Nanobody substitutions against a DUF5085 domain-containing protein

Target, a bacterial DUF5085 domain-containing protein: MQLDMLVMPNIAKMEFSMDPNYWEEEMLRIKSFFVSKDIYTTGPIIFTKEIIGLDEASFTTYIALNDEIEDIPELNIEFLSSLEVLPTISHKCFDDDDFEQVYLEIQRYAQENNVVLMDKPYYHVVVDYFDGQIYEIHAEVDVDGVDIDE

Starting nanobody binder, numbered sequentially along the chain: EVQLVESGGGLVRAGGSLRLSCAASLRESLILINATGWFRQDPGKEREFVAAIREYSGKTSYPDSVKGRFTISKDNARNAVYLQMNNLKPEDTAVYYCAVSVYLSEDAEKYVYWGQGTQVTVSS

Structure prediction before any mutation:
Amino acid sequence: MQLDMLVMPNIAKMEFSMDPNYWEEEMLRIKSFFVSKDIYTTGPIIFTKEIIGLDEASFTTYIALNDEIEDIPELNIEFLSSLEVLPTISHKCFDDDDFEQVYLEIQRYAQENNVVLMDKPYYHVVVDYFDGQIYEIHAEVDVDGVDIDE
Amino acid sequence: EVQLVESGGGLVRAGGSLRLSCAASLRESLILINATGWFRQDPGKEREFVAAIREYSGKTSYPDSVKGRFTISKDNARNAVYLQMNNLKPEDTAVYYCAVSVYLSEDAEKYVYWGQGTQVTVSS
């Protein structure tokens, strides 16, 4: 567990809600959609997730691309020149069943080191590895409001 | 461009049944679409929510005015959505529209692609 950052250029930012059990399927369809337009991903997919009901979660998903795109506002797709989240506290896991445990470990580390975290969802970096995935989870650090006498 | 085409409308007597269908062209362009909905409209009135279904889970939503009488379903093989309307009443007379959205919603303003509509007329 360490201080870290999350910086990715040329980002398609997408906001949607869906059954989280099908999120990976939808990511494959999104990648295929871009490939059909001769646009390719250049890094891991990054997402935030908030459970909003039984079998429903709100996602913000960030995909780094090899080229710029125009916004598609009817689909909540926005092009950003970069995603920049720094500083962060990050930790890894191998299974989405482990997310809650990783959140608690990050929060414990922040408390033990007197680091204040932003009150917002954590970023999940999906790193493909052989036939599996590694999740690198980032909590954004709140650097504002630090008393200069401290 | 995505096109939605409704079919199956017509004239039916009260107590009868109709099945509407909604088919989409260019299914590859429907990424992030999470829901299909049916709305209906009388001339001079606002569109009224009738039914919605989620793309993956198949979860459905209905207003009280049609619950138990109308059933929305999806055929993934045909990429089509159906509205089965049973025990039809004269007040069900309207133009019925299918539409699709990024979100499951009863709010017509959340729907991004719409069909041209199909007329349903229920005589007493």

All structures and binding changes here were computed predictions, not laboratory measurements.

Trial 1. R54Q and Y103L replaced binder Arg54 in CDR2, which hydrogen-bonded to the backbone of target Asp55, and Tyr103 in CDR3, which hydrogen-bonded to target Asn76. The model suggested that the pair left affinity lower than before. The variant could not be placed reliably. Losing either bond may have mattered, and leucine's side chain cannot form one.

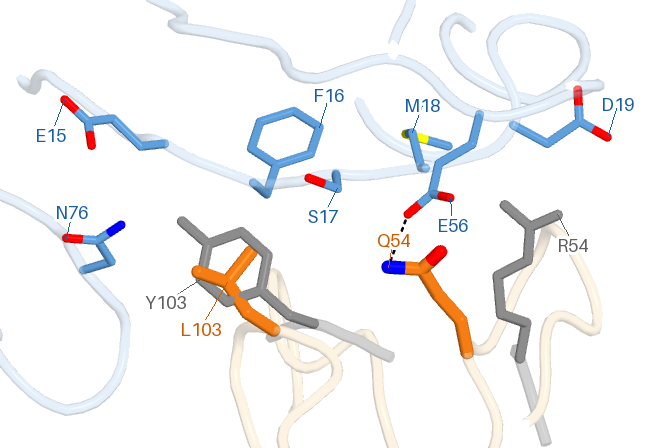
R54Q and Y103L near target Phe16, Glu56 and Asn76, with old side chains gray, new ones orange and target residues blue. Dashes in these pictures mark polar contacts in a single prediction; the text goes by what most predictions agree on, which may be fewer bonds.

Trial 2. V112A shortened a CDR3 valine that rested against Glu74 in a target loop. The substitution was predicted to disfavor binding. No dependable pose emerged, but this interface may have needed the valine's extra bulk.

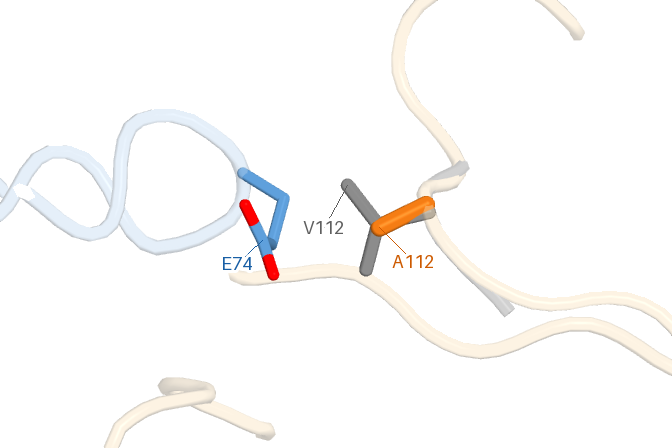
V112A beside target Glu74, overlaid on the parent pose.

Trial 3. I33P in CDR1 and Y113W in CDR3 altered residues that only grazed target Leu75 and Glu74, respectively. The variant's predicted binding underperformed the parent sequence. Its placement was uncertain. Proline may have distorted CDR1, or tryptophan may have been too bulky.

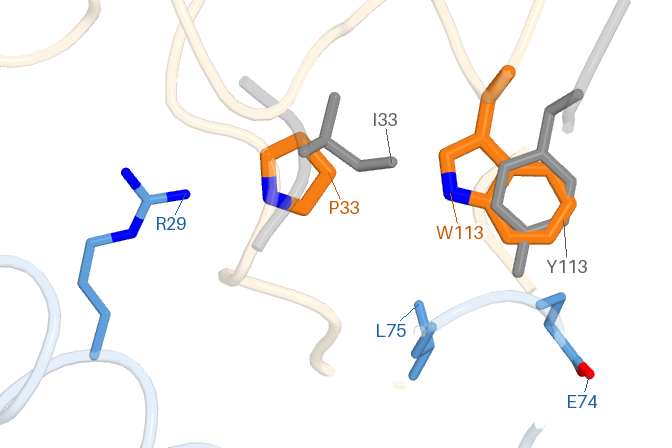
I33P and Y113W with target Arg29, Glu74 and Leu75.

Trial 4. L30I changed a CDR1 leucine that brushed target Arg29, and Y103I removed the tyrosine bonded to target Asn76. Together they decreased predicted affinity, leaving no trustworthy pose. Both aliphatic replacements of Tyr103 had now failed, hinting that its ring or hydroxyl mattered, though neither was tested alone.

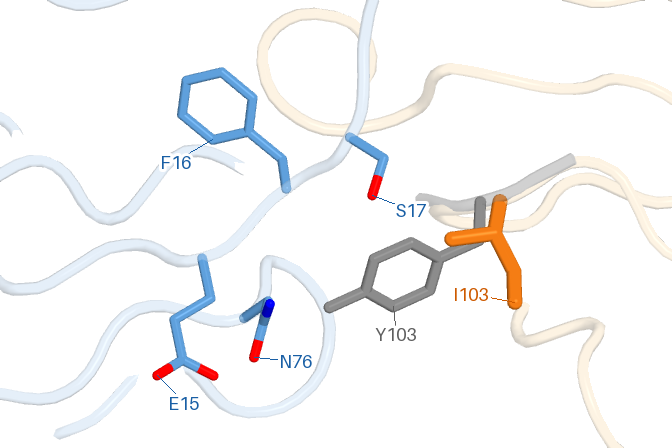
Y103I near target Phe16, Ser17 and Asn76.

Trial 5. I31D was combined with V112A. Binder Ile31 in CDR1 lay against Arg29, Ile30 and Phe33 on a target helix, and Val112 against target Glu74. The predicted outcome, compared with the parent sequence, was a loss. The binding mode was unresolved, and V112A alone had already been unfavorable, so the aspartate's share was unclear.

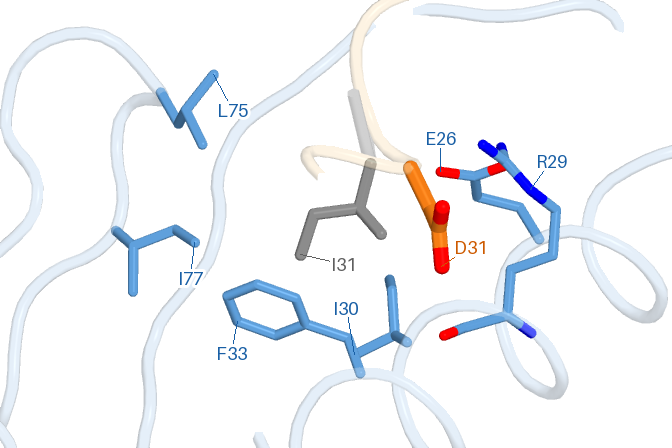
I31D near target Arg29, Ile30 and Phe33, overlaid on the parent pose.

Trial 6. L32T and Y113N came next. Binder Leu32 in CDR1 nestled among target Met14, Phe16, Ile30 and Ile77, with a backbone hydrogen bond to Glu26, while Tyr113 skimmed target Glu74. The model suggested that the pair lowered affinity, and it settled on no pose. Small, polar threonine probably suited that hydrophobic patch poorly, though Y113N may have contributed.

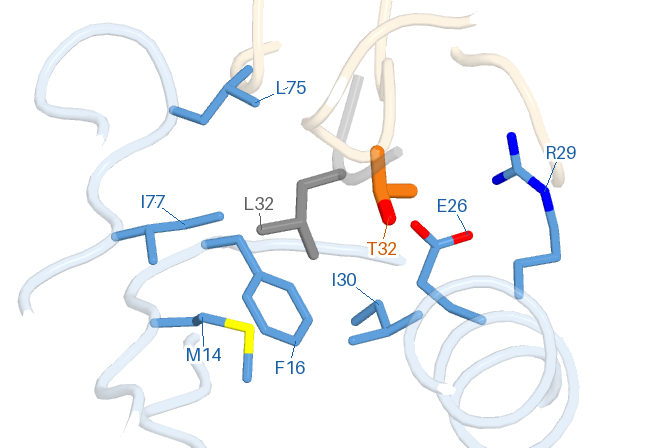
L32T among target Met14, Phe16, Ile30 and Ile77, overlaid on the parent pose.

Trial 7. I31D alone replaced the isoleucine lying against target Arg29, Ile30 and Phe33. It was predicted to disfavor binding, and no reliable complex emerged. In this parent's arrangement, a carboxylate would probably have been costly to bury against nonpolar side chains.

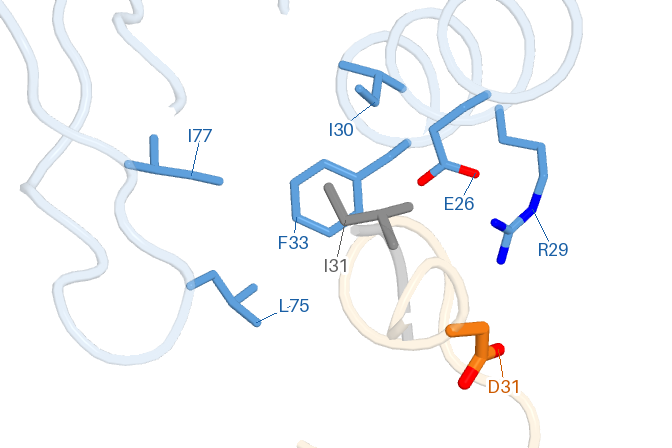
I31D facing target Arg29, Ile30 and Phe33, overlaid on the parent pose.

Trial 8. L32I reshaped the leucine in the target's hydrophobic patch, and V102F enlarged a CDR3 valine touching target Leu75. The variant's modelled binding fell short of the parent sequence, with its position left in doubt. Both residues stayed nonpolar, suggesting that shape or size mattered at one site or both.

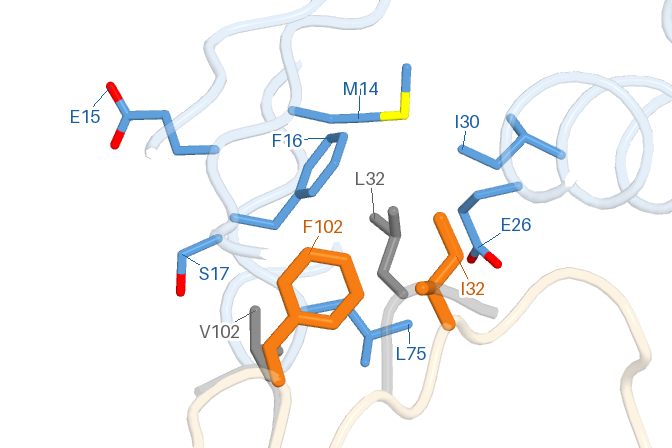
L32I and V102F near target Phe16, Ile30 and Leu75, overlaid on the parent pose.

Trial 9. Y113R put a positive charge in place of the tyrosine at the edge of target Glu74. The change decreased predicted affinity. With no credible pose, there was no evidence of a salt bridge. The tyrosine's faint contact did not explain the loss, but its ring may have supported CDR3.

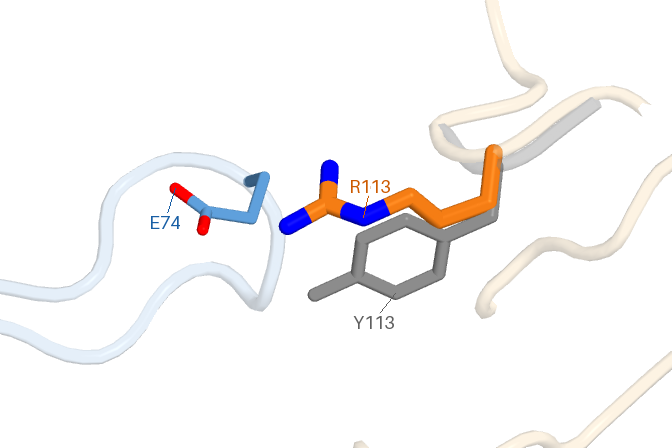
Y113R beside target Glu74, overlaid on the parent pose.

Trial 10. L104I and E106T changed CDR3 residues that had no consistent target contact. The predicted outcome was a large gain, and this variant became the parent sequence. Ile104 lay against target Ser17, Met18 and Glu56 and made a backbone hydrogen bond to Ser17, while Thr106 stayed clear. Binder Val102 also paired its backbone with that of Ser17. Binder Ile33 gained a backbone bond to target Arg29 and Ser57 met target Tyr22, while Leu32 lost its bond to target Glu26. Isoleucine favors extended backbones and may have aligned CDR3 with the target strand. Removing a glutamate near an acidic target could also have helped.

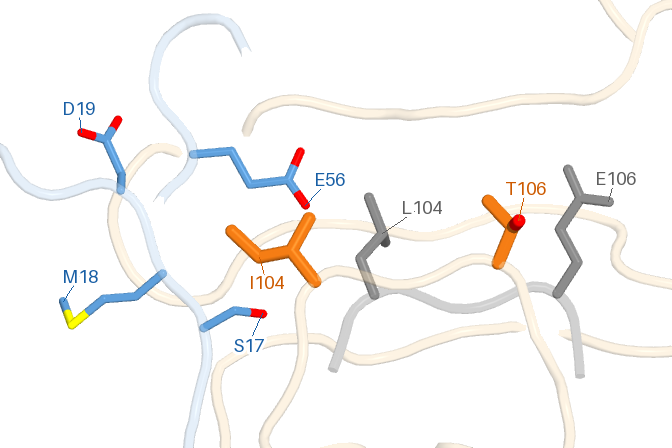
L104I and E106T with target Ser17, Met18, Asp19 and Glu56.

Trial 11. R54D and Y56H both fell in CDR2. Arg54 bonded to the backbone of target Asp55, while Tyr56 lay against target Met18, Tyr22, Glu25 and Glu26 and hydrogen-bonded to Glu26 and Arg29. The model suggested that the pair left affinity far lower than before, and it gave no secure pose. Aspartate may have been repelled by Asp55, and histidine may have lacked tyrosine's reach.

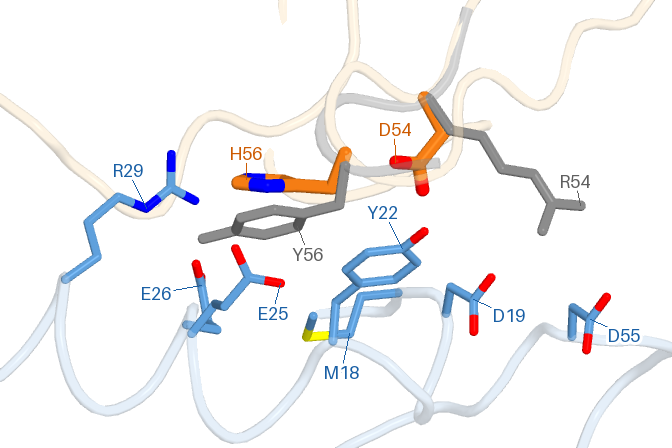
R54D and Y56H near target Tyr22, Glu26, Arg29 and Asp55, overlaid on the parent pose.

Trial 12. Y56D and S57D replaced that same tyrosine and the neighboring serine, which touched target Tyr22. The pair was predicted to strongly disfavor binding. The variant could not be docked with confidence. Losing the ring and adding negative charge near target Glu25 and Glu26 were both plausible causes.

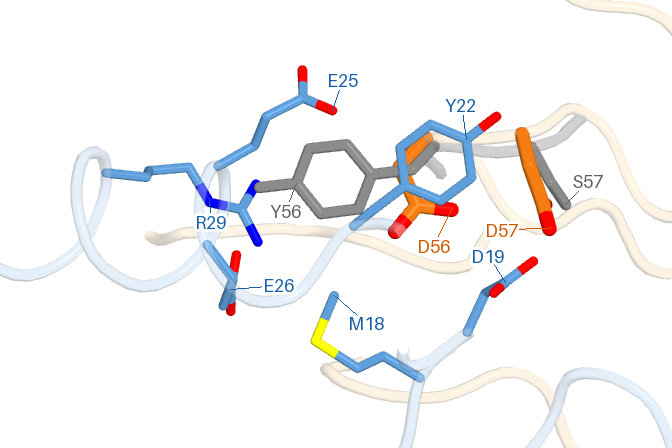
Y56D and S57D near target Tyr22, Glu25 and Glu26, overlaid on the parent pose.

Trial 13. I31A trimmed the isoleucine now touching target Phe33 and Ile77, and I104L restored leucine at the position engaging target Ser17, Met18 and Glu56. Predicted binding underperformed the parent sequence by a wide margin, without a convincing pose. Since Thr106 remained, this was consistent with Ile104 driving the earlier gain, but I31A confounded the comparison.

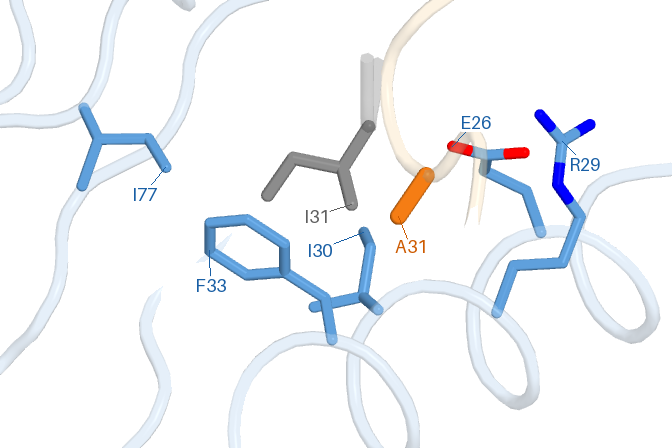
I31A near target Arg29, Phe33 and Ile77.

Trial 14. V112A again shortened the valine against target Glu74, now in the parent carrying Ile104 and Thr106. The change increased predicted affinity and was carried forward. Ala112 still touched Glu74. Binder Leu32 moved from target Met14, Phe16 and Ile77 to Arg29 and Phe33, and binder Asn34 hydrogen-bonded to Arg29. With CDR3 anchored at target Ser17, the smaller side chain may have let the binder settle differently, where in trial 2 it had only removed bulk.

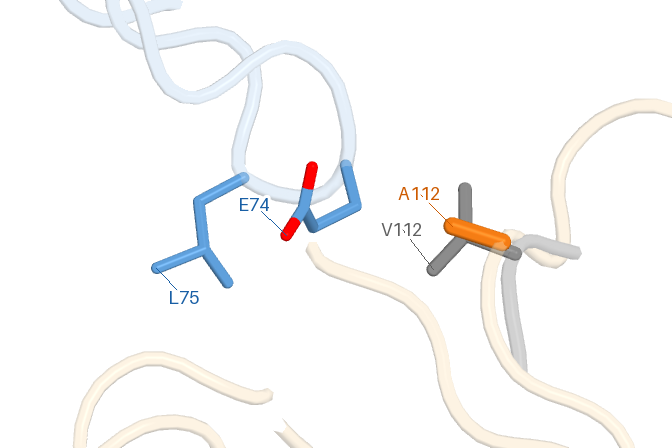
V112A with target Glu74 and Leu75.

Trial 15. I31D and N34H altered CDR1 residues that hydrogen-bonded to target Arg29, Ile31 through its backbone. The predicted outcome against the parent sequence was a gain, and both were kept. Asp31 retained the backbone bond, while His34 fitted against target Phe16, Met18 and Glu26 and hydrogen-bonded to Glu26. Its polar ring plausibly suited this mixed surface, although neither substitution was isolated here. Position 31 had left the hydrophobic patch, which probably explained why aspartate was acceptable now but not in trial 7.

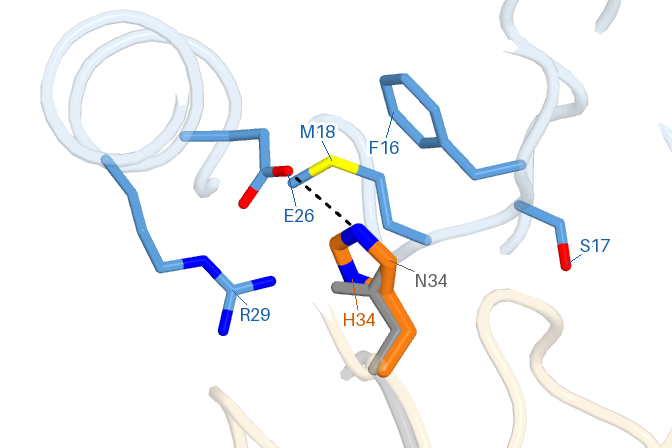
N34H among target Phe16, Met18, Glu26 and Arg29.

Trial 16. A35Q lengthened a CDR1 alanine with no lasting target contact. The model suggested that it left affinity about where it was, and the parent sequence was retained. Gln35 also stayed off the target, which probably explained the indifference.

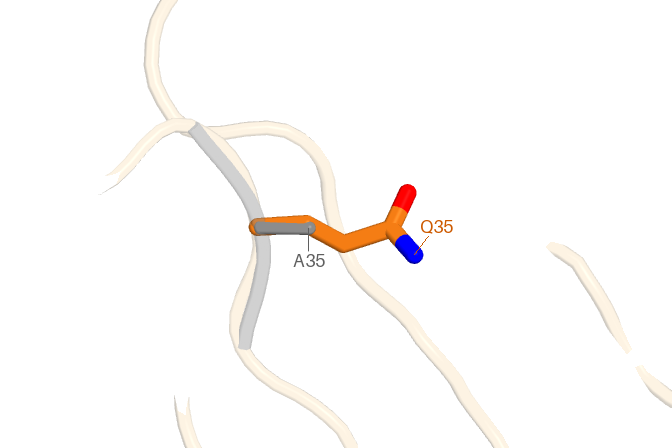
A35Q, with no target residue close enough to draw.

Trial 17. T36A in CDR1 and A108P in CDR3 changed residues lying away from the target. The pair was predicted to disfavor binding. Neither new residue made contact, but binder Glu55 gained a salt bridge with target Arg29, and Leu32 lost a backbone bond to Arg29. The effect was probably indirect, through loop shape.

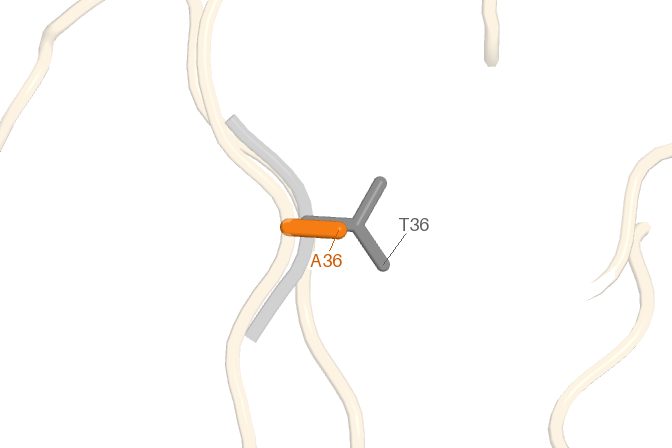
T36A, with no target residue close enough to draw.

Trial 18. A35Q and A108P together replaced alanines that made no regular target contact. The variant's predicted binding roughly paralleled the parent sequence, which was retained. Both new residues remained off the interface. Proline thus seemed tolerable at 108, pointing to T36A as the likelier cause of the previous loss.

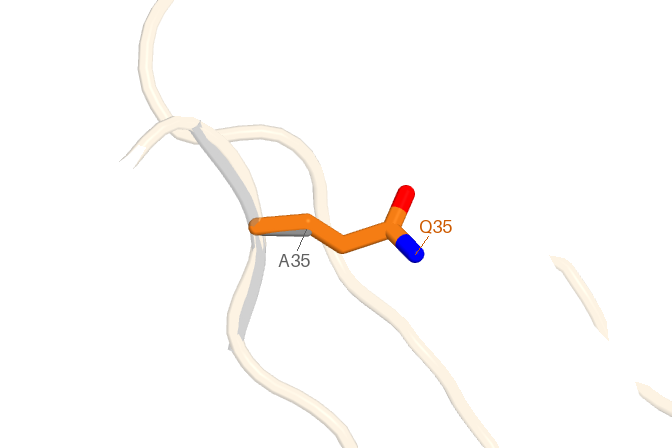
A35Q, shown without target residues because none is near enough.

The best design came from trial 15 and carried I31D, N34H, L104I, E106T and V112A. It was predicted to bind far better than the start, with a confidently modelled interface.

Final binder sequence: EVQLVESGGGLVRAGGSLRLSCAASLRESLDLIHATGWFRQDPGKEREFVAAIREYSGKTSYPDSVKGRFTISKDNARNAVYLQMNNLKPEDTAVYYCAVSVYISTDAEKYAYWGQGTQVTVSS

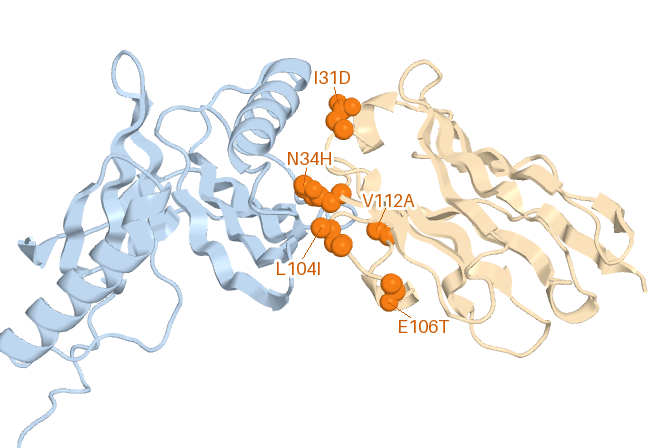
The final complex, with the target pale blue, the binder pale orange and side chains that differ from the start as orange spheres.

Against this target, the predictions favored a CDR3 bonded through its backbone to the strand at target Ser17, with branched, nonpolar Val102 and Ile104. Aromatic Tyr103 lay against target Phe16 and hydrogen-bonded to Asn76. With that anchor in place, small Ala112 was preferred at target Glu74, alongside Tyr113.

On the target helix, the models favored backbone bonds from binder positions 31 to 33 to Arg29, a hydrophobic Leu32 against Ile30 and Phe33, and rings able to hydrogen-bond to Glu26, namely His34 and Tyr56. Binder Ser57 met target Tyr22, and basic Arg54 and Lys59 engaged target Asp55, the lysine through a salt bridge.

The predictions argued against adding acidic residues to CDR2, replacing Tyr56, Tyr103 or Tyr113, putting a polar residue at 32 and, less directly, trimming Thr36, though most of this evidence came from paired substitutions. Positions 35 and 108 appeared tolerant. Asp31 and Ala112 were favored only after the interface had shifted, so their predicted value depended on the parent sequence.